Nanobody replacements at the SepF interface

The nanobody covered a surface of the archaeal cell division protein SepF made of helices, neighbouring strands and loops, with both hydrophobic and charged side chains. All structures here were predicted, and each outcome came from comparing computed interfaces rather than from measurement.

Target sequence: MQKESEKTIYLKAYPIKSYEEVKKVKDDVQAGNIVIIRFTPLVKKSLDELSKSVEELYKFVMSTGGDIARLGEDRIVITPPGIRIYREGGLKY

Starting nanobody: EVQLVESGGGLVKPGGSLRLSCAASGFTFSSYNMAWFRQAPGKEREFVSAIWRSGSTLYARSVKGRFTISRDNAKNSLYLQMNSLRAEDTAVYYCAAIRNVLVGFQEDDIDYWGQGTLVTVSS

Modelled complex:
Amino acid sequence: MQKESEKTIYLKAYPIKSYEEVKKVKDDVQAGNIVIIRFTPLVKKSLDELSKSVEELYKFVMSTGGDIARLGEDRIVITPPGIRIYREGGLKY
Amino acid sequence: EVQLVESGGGLVKPGGSLRLSCAASGFTFSSYNMAWFRQAPGKEREFVSAIWRSGSTLYARSVKGRFTISRDNAKNSLYLQMNSLRAEDTAVYYCAAIRNVLVGFQEDDIDYWGQGTLVTVSS
Repeated sequence: MQKESEKTIYLKAYPIKSYEEVKKVKDDVQAGNIVIIRFTPLVKKSLDELSKSVEELYKFVMSTGGDIARLGEDRIVITPPGIRIYREGGLKY
Repeated sequence: EVQLVESGGGLVKPGGSLRLSCAASGFTFSSYNMAWFRQAPGKEREFVSAIWRSGSTLYARSVKGRFTISRDNAKNSLYLQMNSLRAEDTAVYYCAAIRNVLVGFQEDDIDYWGQGTLVTVSS
């Protein structure tokens, strides 16, 4: 890495409306950002697509070393490596 | 009443194979994600493998390529085929069920646990 300057880490929040949008989520997280997705539109469209999307995001996080957790009733937060989601009682994989 | 009953554990030599089963009752099996965890003596319980209700699977790095998780919704059963067993696989293996599709396979998110079945890998 040539530059040592600060890199802006964004917290990006947006809905996902289809399984195909999982690629954008993964790209945003791979760029080093924290992503919060609202899955309500996808629930209304297809529970199977929702399940597939969540499954893929978990596999992505496991492969990259990031973290993933439900945030409230209708959101999921996904983080890049080095940013852990704090949970009371601890979490082990 | 929900029950998860594991079976198929036993003593096996290194390099051997075992197939674990988990019989489920008291809930709509096909609506749940399922997982296997294990606990070695003196260690914390750890994730082994999971299978979503869709059939998609996930494996811990230590078992990937050696273990195969599967489910049979018609028989309300979860399976773990364990090949190329090693001494480090010695543990009590637990069946786990998770209803919420939005949570992963974190121990705190497990809705139901089985009683466990002992697998011993030894010469």

Numbering runs sequentially along each chain and follows no antibody scheme. In the starting model, the binder's CDR2 loop lay along the target helix bearing E55, Y58, K59 and M62, while CDR3 reached target F39, L50, Y58, R70 and L91. Each candidate was made from, and compared with, the best design at that point, called the parent.

1. W52Y replaced a CDR2 tryptophan that rested against target E55 and Y58. It left the predicted hold on the target looser than the parent's and was dropped. The candidate could not be placed reliably, so there were no contacts to explain the loss.

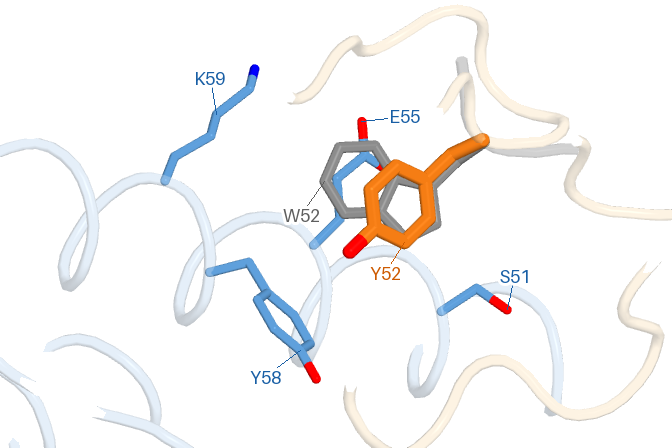
W52Y near target S51, E55, Y58 and K59, with the old side chain in gray, the new one in orange and target residues in blue. Dashes in these pictures mark polar contacts in a single prediction; the text counts only contacts that most of the models share.

2. W52K put a flexible, positive lysine in place of the same ring beside target E55 and Y58. Predicted affinity was compromised, and the parent stayed. Again no dependable pose emerged, leaving no evidence that the lysine paired with the nearby glutamate.

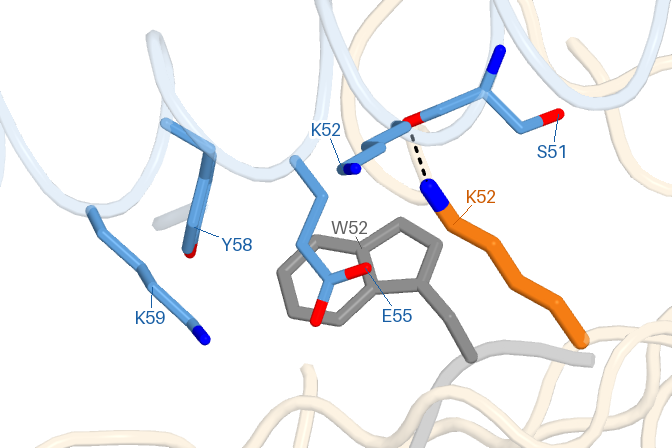
W52K with target S51, K52, E55, Y58 and K59.

3. W52F, T57P, G104S and Q106Y came together. Binder W52 lay against target E55 and Y58, T57 grazed K59, G104 made a backbone hydrogen bond to Y58, and Q106 touched L91. When these replacements were introduced, predicted binding improved, and the candidate became the parent. F52 and P57 kept the old contacts, S104 hydrogen-bonded to target R87, and Y106 met R87 and G90. Binder L102 also reached target I76, and V103 took over the backbone bond to Y58. A better-seated CDR3 may have been responsible, though no replacement could be credited alone.

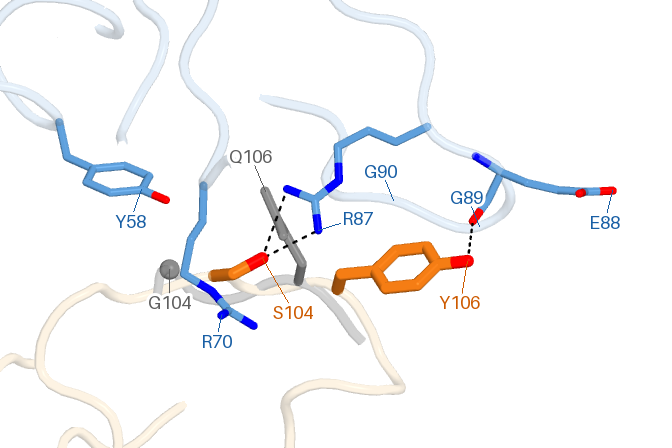
Q106Y and G104S near target Y58, R70, R87 and G90, with the old binder laid onto the new pose.

4. P57T restored threonine where the binder's proline only brushed target K59. The variant was predicted to bind about as well as the parent, so P57 stayed. Threonine brushed K59 too, while binder D109 gained a salt bridge to target R87 and F52 lost contact with Y58. The proline had probably contributed little to the preceding gain.

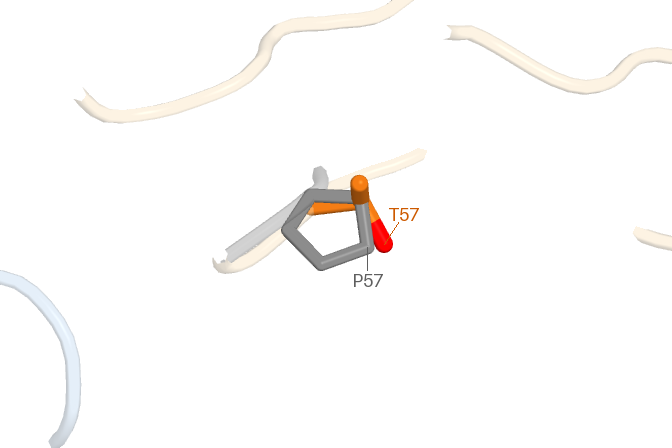
P57T, with no target residue close enough to be drawn.

5. S54F and S56D changed two CDR2 serines that hydrogen-bonded to target E55 and K59, respectively. Against the parent, the prediction came out far worse, and both were discarded. No trustworthy pose was found. Losing the hydroxyl bonds to this charged helix may have mattered, but the two effects could not be separated.

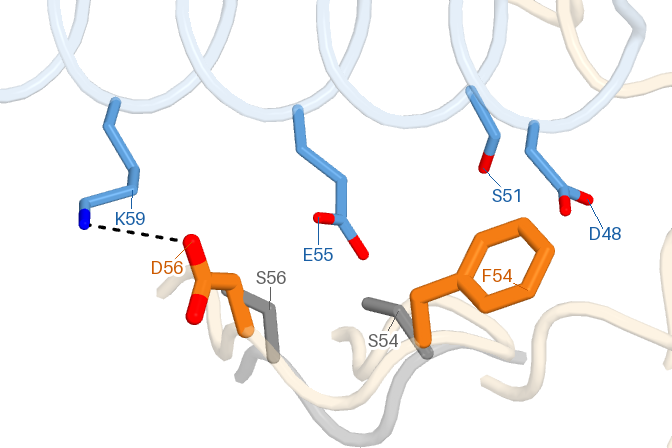
S54F and S56D with target D48, S51, E55 and K59.

6. L102I moved the branch point of a CDR3 side chain that sat among target F39, L50, R70, D74 and I76. The modelled hold became tighter, and I102 was carried forward. It kept all those neighbours and added a backbone hydrogen bond to R70, while binder V101 reached target S51 and S104 settled against R70. Isoleucine's shape probably suited this largely hydrophobic pocket better.

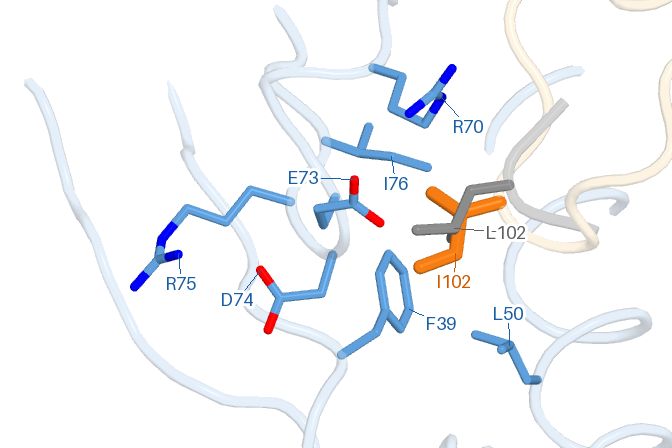
L102I among target F39, L50, R70, D74 and I76.

7. V103P replaced a CDR3 valine that leaned on target Y58 and made a backbone hydrogen bond to it. Predicted affinity improved, giving a new parent. Proline kept the bond but lay against target V54 instead. Binder N100 gained contact with target R70, and V101 lost S51. Proline restricts the backbone, so it may have steadied the loop in a shape that fitted the helix.

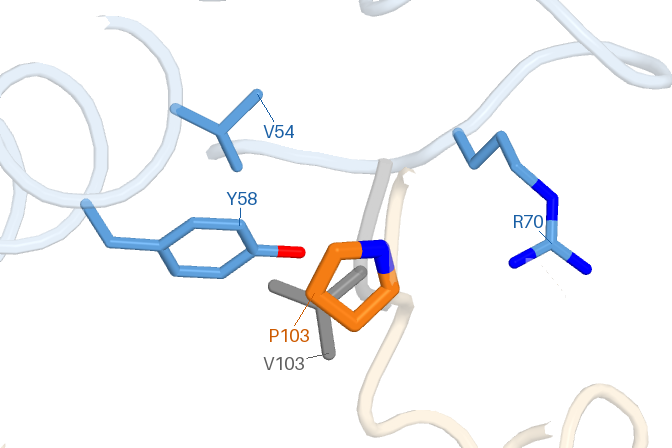
V103P beside target V54, Y58 and R70.

8. S54R, S56Y, P57Y and S104Q each introduced a larger side chain. Binder S54 and S56 had hydrogen-bonded to target E55 and K59, P57 had grazed K59, and S104 had touched R70. With these in the parent, predicted binding declined, and none was kept. R54 formed a salt bridge with target D48 but came near the like-charged K52. Y56 lay along target E55, Y58 and K59, Y57 found no steady partner, and Q104 bonded to the R70 backbone. The pose shifted, with binder I102 losing target L50 and D74, and P103 losing V54. The new contacts apparently did not repay the disturbed CDR3 packing.

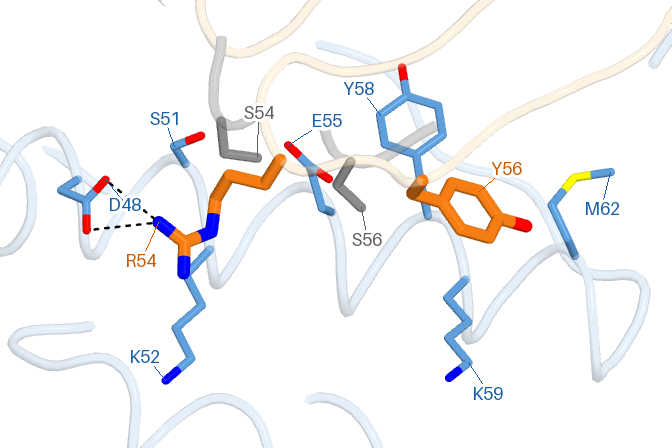
S54R and S56Y with target D48, K52, E55, Y58 and K59.

9. S104V and D109N altered a binder serine resting on target R70 and an aspartate then salt-bridged to target R87. The variant behaved in the model as a severely compromised binder and was set aside. V104 touched target A69 and R70, N109 hydrogen-bonded to R70, and Y106 gained a hydrogen bond to R87. However, the salt bridge disappeared and binder P103 left target V54. Either the lost charge or the added bulk at 104 could have been responsible.

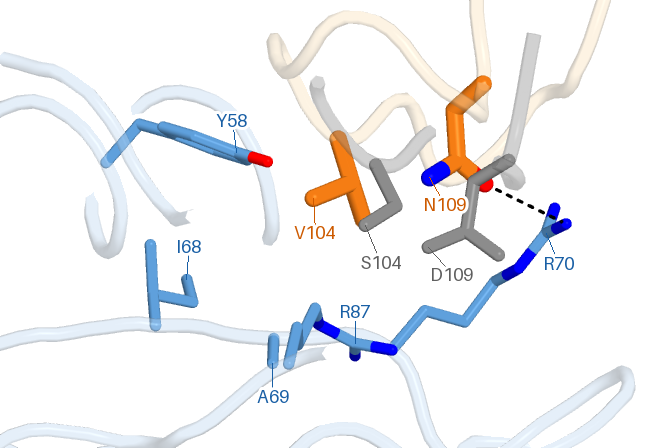
S104V and D109N near target Y58, A69, R70 and R87.

10. I102V shortened the binder residue lodged among target F39, L50, R70, D74 and I76, while D108I changed one with no steady contact. The computed result was about equal to the parent, which was retained. V102 traded target D74 for V54, and I108 only skimmed R87 and E88. Binder V101 lost target L50, and P103 lost V54. The pair was tolerated, although opposing effects could have cancelled.

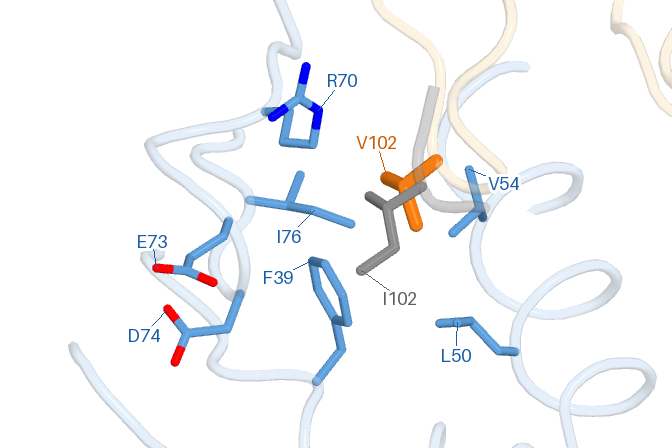
I102V among target F39, L50, V54, R70, D74 and I76.

11. I102L returned leucine to the same pocket, and D109E lengthened the binder acid paired with target R87. Together they loosened the predicted hold and were not adopted. E109 formed salt bridges with both target R70 and R87, and binder L58 reached K59. L102 kept the backbone bond to target R70 but lost L50. Poorer pocket packing would agree with candidate 6, though a cost from E109 could not be excluded.

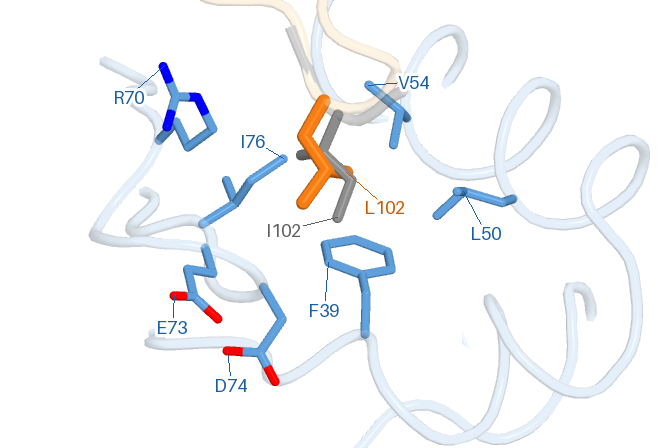
I102L among target F39, L50, V54, R70, D74 and I76.

12. S104G removed a binder side chain touching target R70, and Y106D replaced a tyrosine that hydrogen-bonded to target D67 and lay against A69, R87 and G90. Computed affinity improved, and both entered the parent. G104 made only slight contact with target Y58 and R70, while D106 took over the R87 salt bridge from binder D109. An acid at 106 plausibly suited this basic patch, and glycine may have eased the loop's turn, but neither was tested alone.

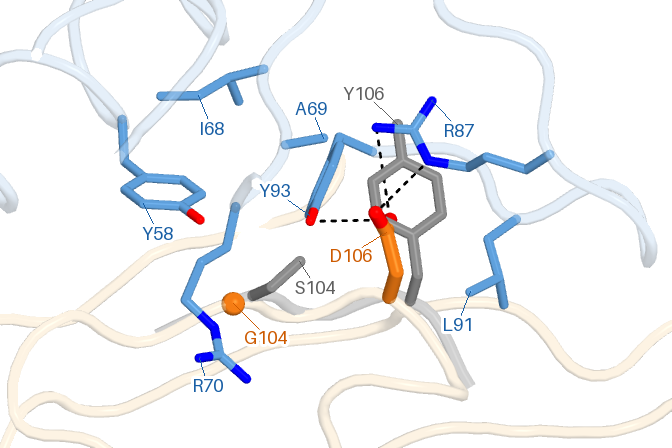
Y106D and S104G with target Y58, A69, R70 and R87.

13. I102S and D106M replaced the binder isoleucine in the pocket around target F39, L50 and I76, and the aspartate paired with target R87. When they were introduced, predicted binding declined sharply, so the parent stood. S102 hardly reached target V54 and R70, and M106 merely grazed R70. The binder shifted, and its F52 lost target Y58. Giving up hydrophobic filling and a charge pair at once probably removed anchors at separate points of CDR3.

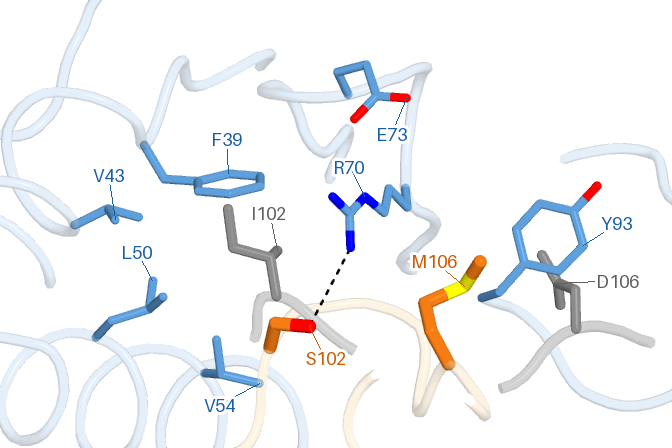
I102S and D106M with target F39, L50, V54 and R70.

14. N33H in CDR1 and R99F in CDR3 changed residues that had no steady contact with the target. The variant behaved as an improved binder in the prediction and became the parent. Neither new residue made steady contact either, so direct interactions did not explain the gain. Elsewhere, binder F47 and D106 gained contact with target K92, and F105 made a backbone hydrogen bond to it. An indirect effect on loop shape or charge was possible.

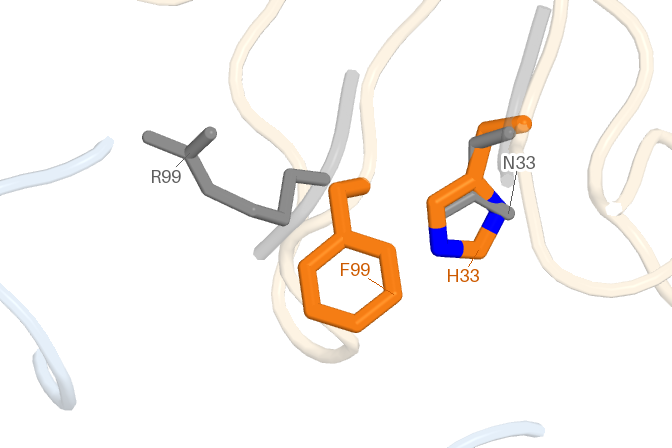
N33H and R99F, with no target residue near enough to be drawn.

15. P103L replaced the binder proline that touched target V54 and made a backbone bond to Y58, and D106Y replaced the acid salt-bridged to target R87 and K92. The prediction was far worse than for the parent, and the pair was rejected. No reliable pose was available to interpret. Tyrosine at 106 had been workable in earlier parents, so any cost there probably depended on context, including the loss of proline.

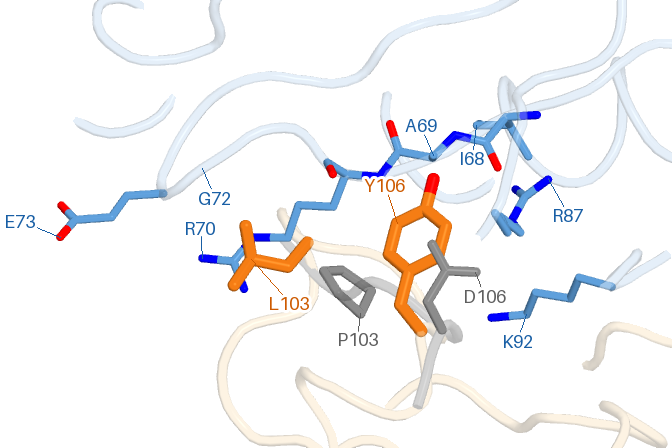
D106Y and P103L near target R70, R87 and K92, with the variant laid onto the earlier design's pose.

16. F52R and S56V replaced the CDR2 ring lying on target E55 and Y58 and the serine bonded to target K59. They left the expected hold much looser and were not kept. The model settled on no dependable placement. The result echoed W52K in suggesting that a flexible positive residue suited position 52 poorly, though valine also removed a hydroxyl at 56.

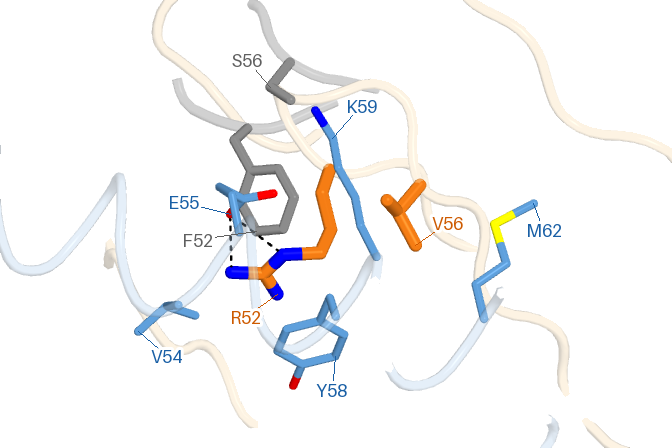
F52R and S56V along target V54, E55, Y58, K59 and M62.

17. L58A trimmed a binder leucine spanning target Y58, K59 and M62, while F105W enlarged a residue that touched target Y58 and made a backbone bond to K92. Predicted affinity was heavily compromised, and the parent was unchanged. A58 reached only target Y58, which W105 also touched and hydrogen-bonded. The pose moved, separating binder E44, F47 and N100 from target G89, K92 and R70, respectively. Reduced coverage of the helix, the larger ring, or both may have displaced the binder.

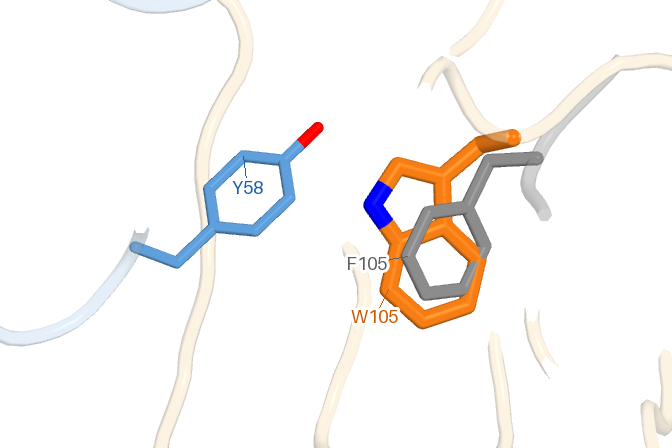
F105W beside target Y58, with the old binder laid onto the new pose.

18. I102V, this time alone, shortened the binder residue that contacted target F39, L50, D74 and I76 and made a backbone bond to R70. With it in the parent, modelled binding declined, and isoleucine stayed. Valine kept the bond and again exchanged target D74 for V54, while binder F47, F105 and D106 lost contacts with target K92. The smaller residue may have seated the loop differently, a cost perhaps masked in candidate 10 by D108I or by a parent without those K92 contacts.

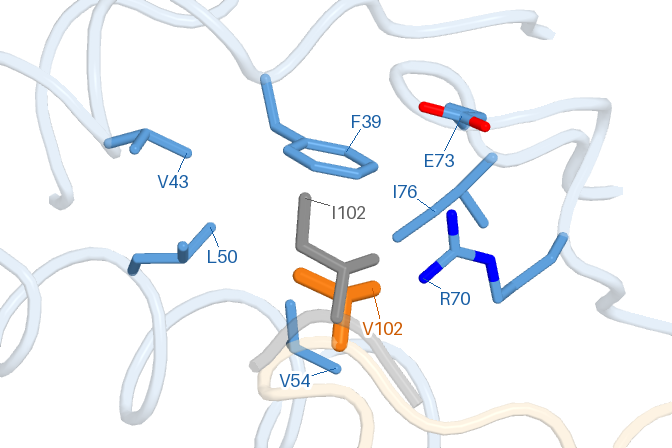
I102V with target F39, V43, L50, V54, R70 and I76.

The best design overall was candidate 14, predicted to bind far better than the starting nanobody. It carried N33H, W52F, T57P, R99F, L102I, V103P and Q106D, with position 104 back at glycine, and its interface was modelled with confidence.

Final nanobody: EVQLVESGGGLVKPGGSLRLSCAASGFTFSSYHMAWFRQAPGKEREFVSAIFRSGSPLYARSVKGRFTISRDNAKNSLYLQMNSLRAEDTAVYYCAAIFNVIPGFDEDDIDYWGQGTLVTVSS

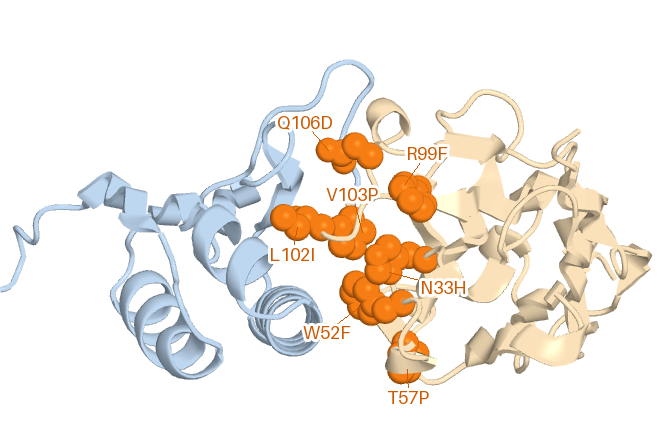
The whole final complex, with the target in pale blue, the binder in pale orange and side chains that differ from the start as orange spheres.

In CDR3, the predictions favored a hydrophobic side chain at binder position 102 for the pocket formed by target F39, L50 and I76, with isoleucine ahead of leucine and valine in single replacements. Proline at 103 suited target V54 and Y58. The best design followed these with glycine at 104, phenylalanine at 105 against target Y58, and aspartate at 106 paired with target R87 and K92, although those positions were only changed in combinations. Binder H33 and F99 helped as a pair without steady contacts of their own.

Along the target helix, the predictions favored designs with phenylalanine at binder position 52, small hydrogen-bonding serines at 54 and 56, and leucine at 58, while either proline or threonine served at 57. They disfavored tyrosine or a positive residue at 52, as well as combinations that enlarged the serines, trimmed L58 while enlarging F105, made 102 polar or removed the acid facing target R87. Extra salt bridges did not rescue predicted binding in candidates that lost hydrophobic packing at 102.